Client: This site on a MoaD/ThiS family protein mixes exposed leucines and aromatic rings with aspartates and bare loop backbone. How does a minibinder cover the greasy parts while satisfying the polar ones?

The target: MRVAIVPHFEQLRVLVNYDGQVTLGTSSSSLPAFYAPWPDAKEKGFAAIDVEGDTLRALLAEVGSRYKQAGVDFEPICPITRELKLDYDVFVNGKNFVLLNHGLEVKLKDGDEVKILADTLGHC

The starting binder: SSLSNLSEKELEDIYNEVKAKVDELKDMGIDISGPEAKSAVIRRILKKIIRRKNLKVDVDELLPEVLARQ

Consultant: It begins with helix 1 and the following loop near target F91 and L117, and helix 2 running from target L99 to the loop around L86. All structures and binding effects here are computed predictions, not experimental findings.

Client: Binder R51, on helix 2, rests against target L86 and forms a salt bridge with D87. Tell me if R51->S compromises binding.

Consultant: No, predicted binding is intact. Serine only grazes L86 and loses the bridge, which seems dispensable, though a new one from binder K21 to target D119 may compensate. The start remains the reference, the best design so far.

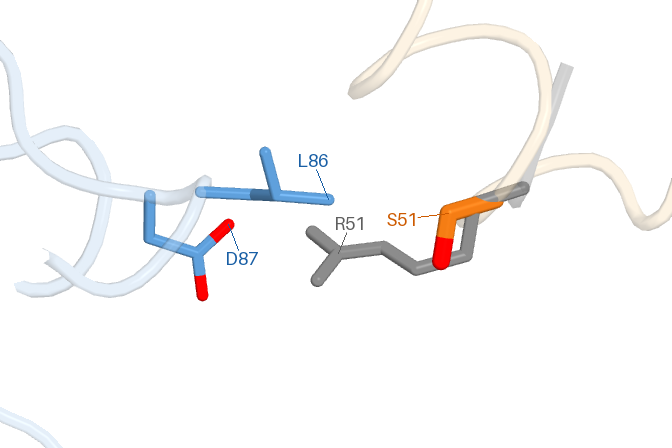
R51->S beside target L86 and D87, with the old side chain gray, the new one orange and target residues blue. The close-ups each come from a single predicted structure, whose polar contacts are dashed; only those that persist from model to model count as bonds in the text.

Client: Does R51->E, reversing the charge beside target D87, outperform the reference?

Consultant: No, predicted performance is on par, so R51 stays. The variant's placement is uncertain, which leaves little to say about its contacts.

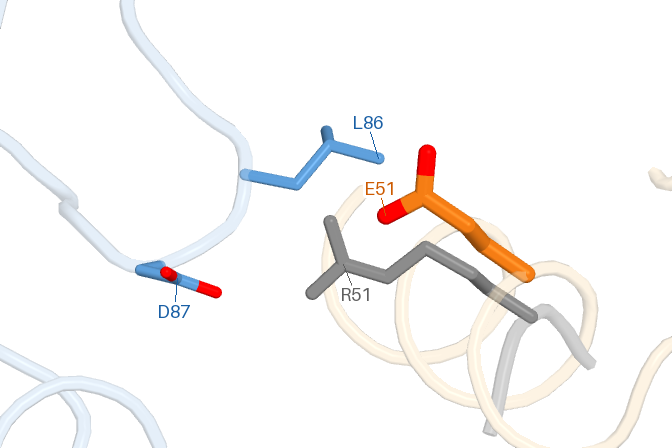
R51->E beside target L86 and D87.

Client: Binder R44, also on helix 2, hydrogen-bonds to the backbone of target K85 and Y88, pairs with D89 and touches F97. Your call on R44->Q: keep, cut or indifferent?

Consultant: Cut; predicted binding worsens. No reliable pose emerges, but a shorter, neutral side chain probably cannot serve both the backbone and the aspartate.

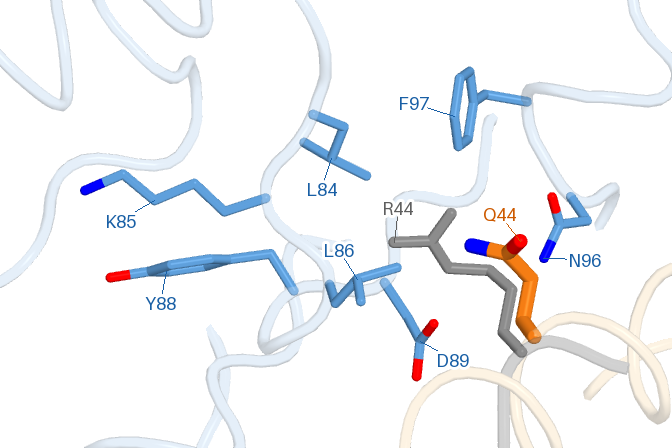
R44->Q with target K85, Y88, D89 and F97.

Client: Hypothetically, would R51->Y, putting a ring where arginine meets target L86 and D87, make binding worse or better?

Consultant: Worse, as modelled, and the pose is doubtful. Since serine and glutamate are tolerated, I suspect the bulky ring more than the lost charge.

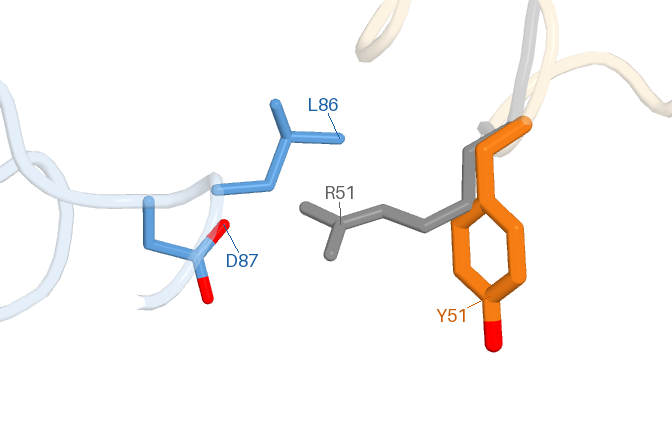
R51->Y, overlaid on the reference pose, with target L86 and D87.

Client: Binder L25, on helix 1, only brushes target L117. What is the expected affinity change for L25->W?

Consultant: A large predicted increase, and this becomes the reference. Tryptophan lies against target D89 and F91, its broad ring probably covering surface that leucine cannot reach. The pose also shifts: binder K21 meets target D119 and L121, and binder D31 makes a backbone hydrogen bond with target G94, while binder A40 leaves L99.

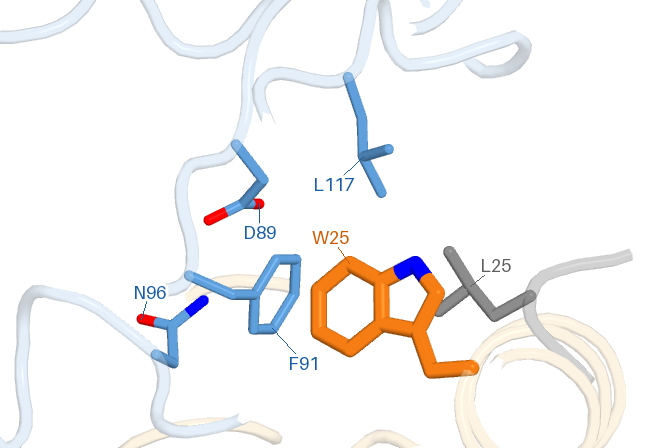
L25->W with target D89, F91, N96 and L117.

Client: Binder V41, on helix 2, now sits against target N96 and L99. Tell me if V41->N compromises binding.

Consultant: It doesn't; it is predicted to strengthen it, so N41 joins W25 in the reference. Asparagine keeps touching N96 and adds a hydrogen bond to it, which valine's side chain cannot offer. That likely explains the gain, although binder A40 also regains target L99, and the D31 bond to G94 drops out.

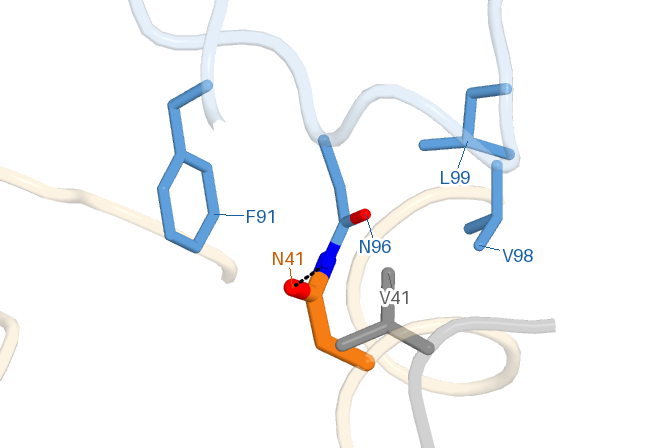
V41->N with target F91, N96, V98 and L99.

Client: Binder R44 still holds the target's K85 and Y88 backbone, D89 and F97, and now touches L86. Is it correct that R44->K outperforms the reference?

Consultant: No, it is predicted to underperform badly. Lysine retains L86, Y88 and D89 but loses K85 and F97, and binder K48 loses a hydrogen bond to the L86 backbone. Charge alone seems insufficient: arginine's flat, branched tip can span acceptors that lysine's amine cannot.

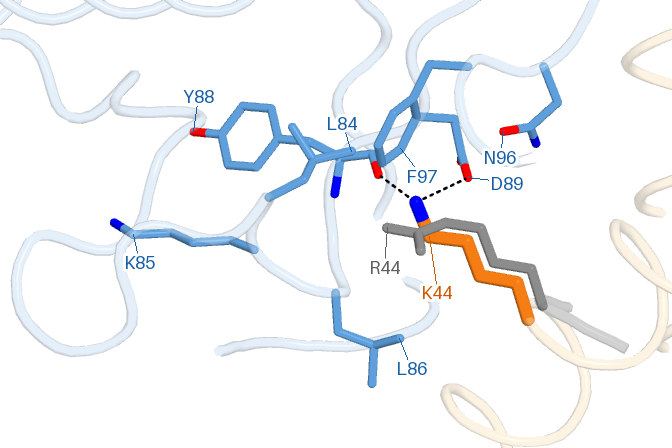
R44->K with target K85, L86, Y88, D89 and F97.

Client: Binder E36, early in helix 2, leans on target L99. Keep, cut or indifferent on E36->K?

Consultant: Indifferent; predicted binding is flat, and E36 stays. Lysine scarcely reaches L99, suggesting that neither the contact nor the charge matters much.

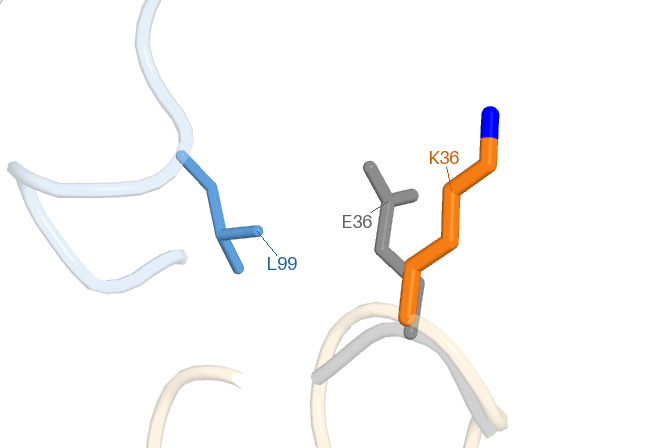
E36->K near target L99.

Client: Binder K48, on helix 2, bonds to the target's L86 backbone, touches L86 and D119, and pairs with D89 and D119. Would K48->R make binding worse or better?

Consultant: Worse, by prediction. Arginine makes the same contacts, so they don't explain it. Binder R44 does lose its packing against L86, hinting that the larger tip crowds its neighbour.

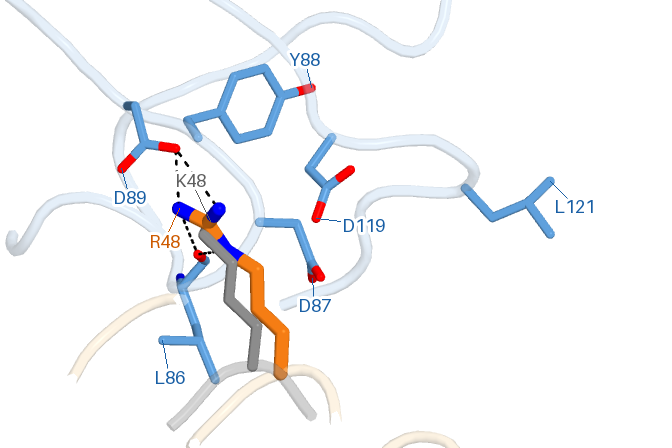
K48->R with target L86, D89 and D119.

Client: What affinity change is expected from R44->V, replacing the arginine that spans target K85, Y88 and D89?

Consultant: A predicted decrease. Valine touches only target V98, and its side chain cannot hydrogen-bond, the likely problem. Binder K48 picks up the Y88 backbone, but binder K47 loses target L86 and R51 loses D87.

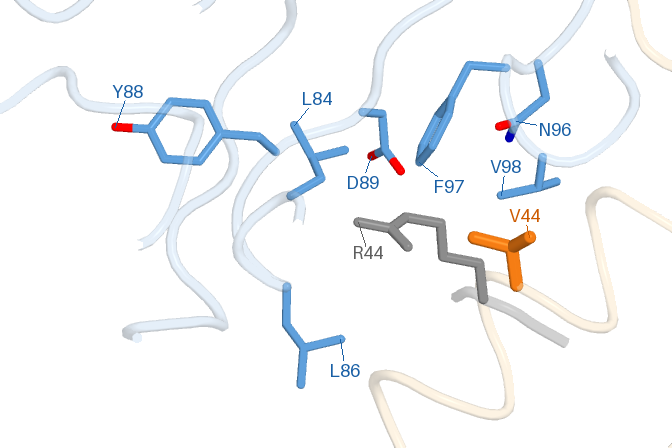
R44->V with target Y88, D89, F97 and V98.

Client: Binder K21, on helix 1, forms a salt bridge with target D119 and touches L121. Tell me if K21->A compromises binding.

Consultant: It doesn't; modelled binding strengthens, and A21 enters the reference. Alanine makes no lasting target contact, but the backbone bond between binder D31 and target G94 returns. Perhaps an exposed salt bridge is worth less than the fit it prevents; alanine also favors helices.

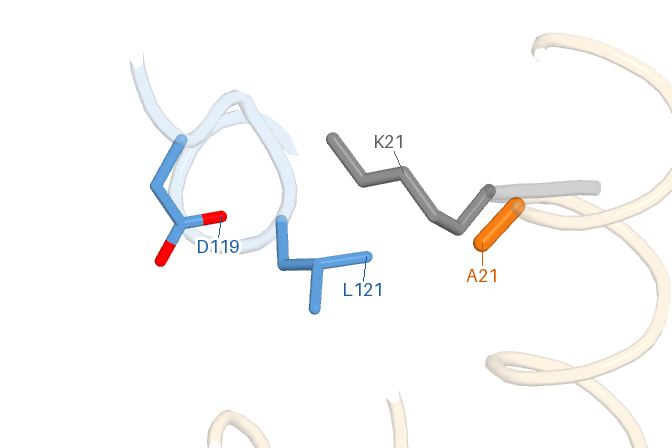
K21->A near target D119 and L121.

Client: In this reference, binder R44 contacts the target's K85 and Y88 backbone, L86 and D89. Does R44->K outperform it?

Consultant: No, it falls far short in the prediction. Lysine keeps Y88 and D89 but misses K85 and L86, and binder K48 again loses its L86 backbone bond. The repeat suggests that this loop needs arginine's geometry.

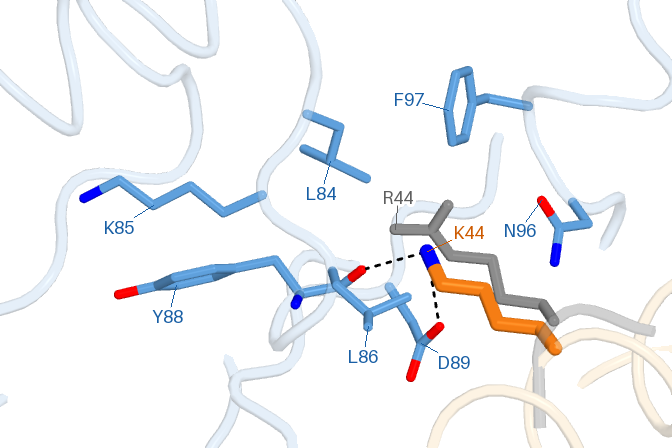
R44->K with target K85, L86, Y88 and D89.

Client: Binder E36 now only skims target L99. Keep, cut or indifferent on E36->K?

Consultant: Indifferent; computed binding is level, so it isn't carried forward. Lysine is just as marginal against L99, as fits a position at the rim.

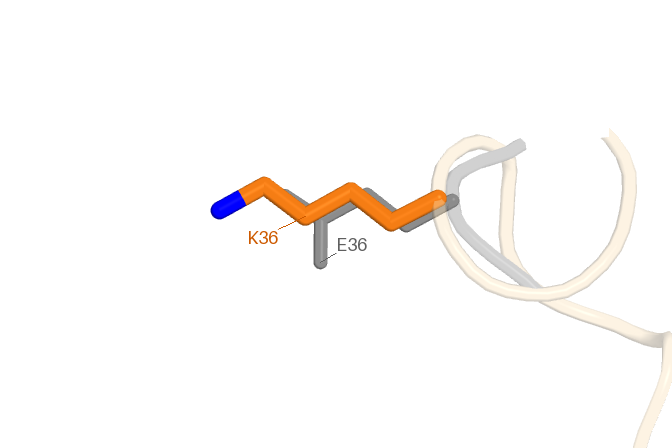
E36->K, with no target residue near enough to draw.

Client: Binder A40, on helix 2, nestles against target L99. Would A40->E make binding worse or better?

Consultant: Neither, as predicted, and A40 stays. Glutamate still touches L99, and binder R44 regains target F97. Presumably the side chain's carbons meet the leucine while its charge stays in water.

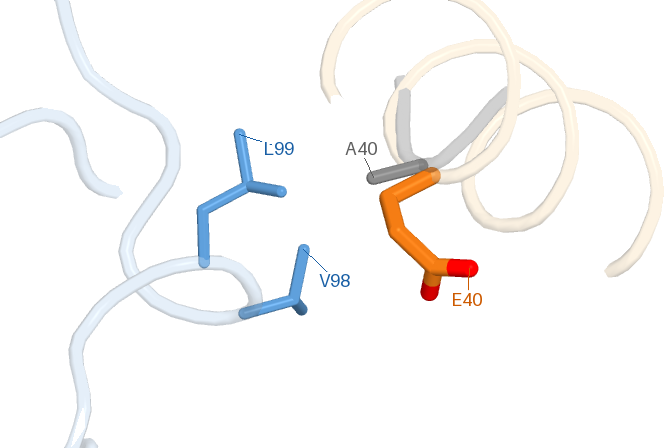
A40->E with target V98 and L99.

Client: Binder K48 now touches target L86, bonds to its backbone and pairs with D89. What is the expected affinity change for K48->R?

Consultant: A large predicted decrease. Arginine keeps those contacts and adds a salt bridge to target D119, yet binder R44 again comes off L86. Crowding remains plausible but unproven; an extra contact need not be a gain.

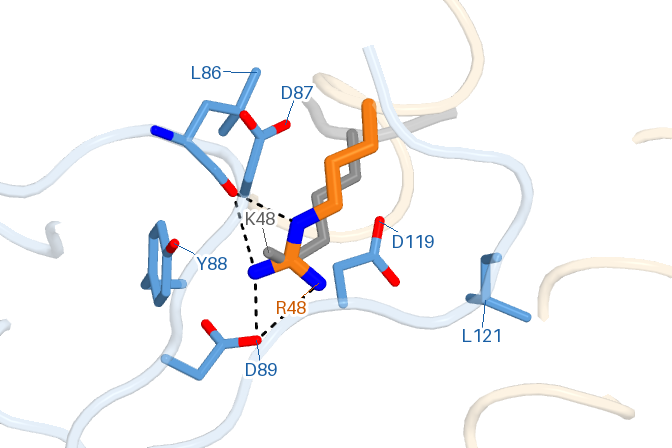
K48->R with target L86, D89 and D119.

Client: Tell me if K48->E, at that same spot by target L86 and D89, compromises binding.

Consultant: Yes, severely, according to the prediction. The pose cannot be trusted, but a carboxylate would probably be repelled by the nearby aspartates and cannot donate a hydrogen bond to the backbone.

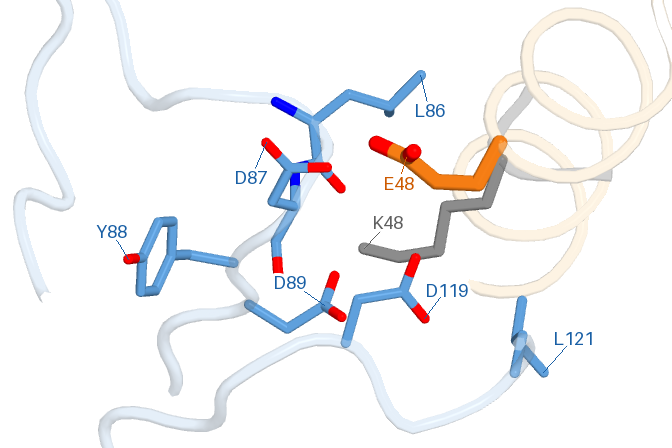
K48->E, overlaid on the reference pose, with target L86, D87, D89 and D119.

Client: Which design comes out best overall?

Consultant: The one carrying L25->W, V41->N and K21->A, predicted to bind far better than the start, with a confidently modelled interface.

Its sequence: SSLSNLSEKELEDIYNEVKAAVDEWKDMGIDISGPEAKSANIRRILKKIIRRKNLKVDVDELLPEVLARQ

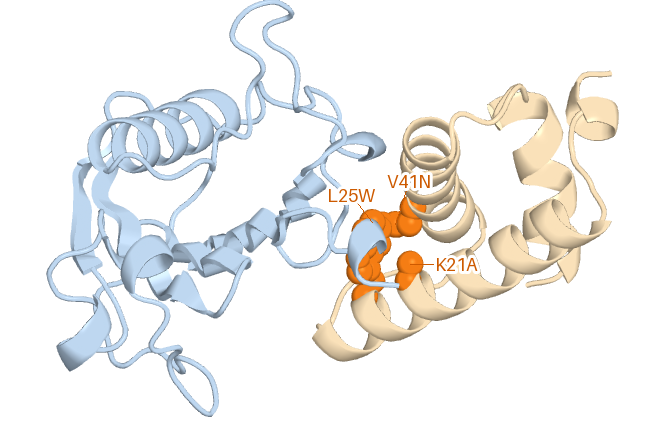
The whole final complex, target pale blue and binder pale orange, with side chains that differ from the start as orange spheres.

Client: So what does this target want from a binder?

Consultant: The predictions favor a large aromatic at binder position 25, covering target D89, F91 and L117, with binder M28 and I30 packing alongside. They favor a hydrogen-bonding asparagine at 41, facing target N96. The target's loop backbone and D89 are best served by arginine at 44 and lysine at 48, and the two are not interchangeable. At 21, alanine is preferred to lysine despite the lost salt bridge.

Binder positions 36, 40 and 51 look more forgiving, even of charge changes. The predictions argue against tyrosine at 51, lysine, glutamine or valine at 44, and arginine or glutamate at 48.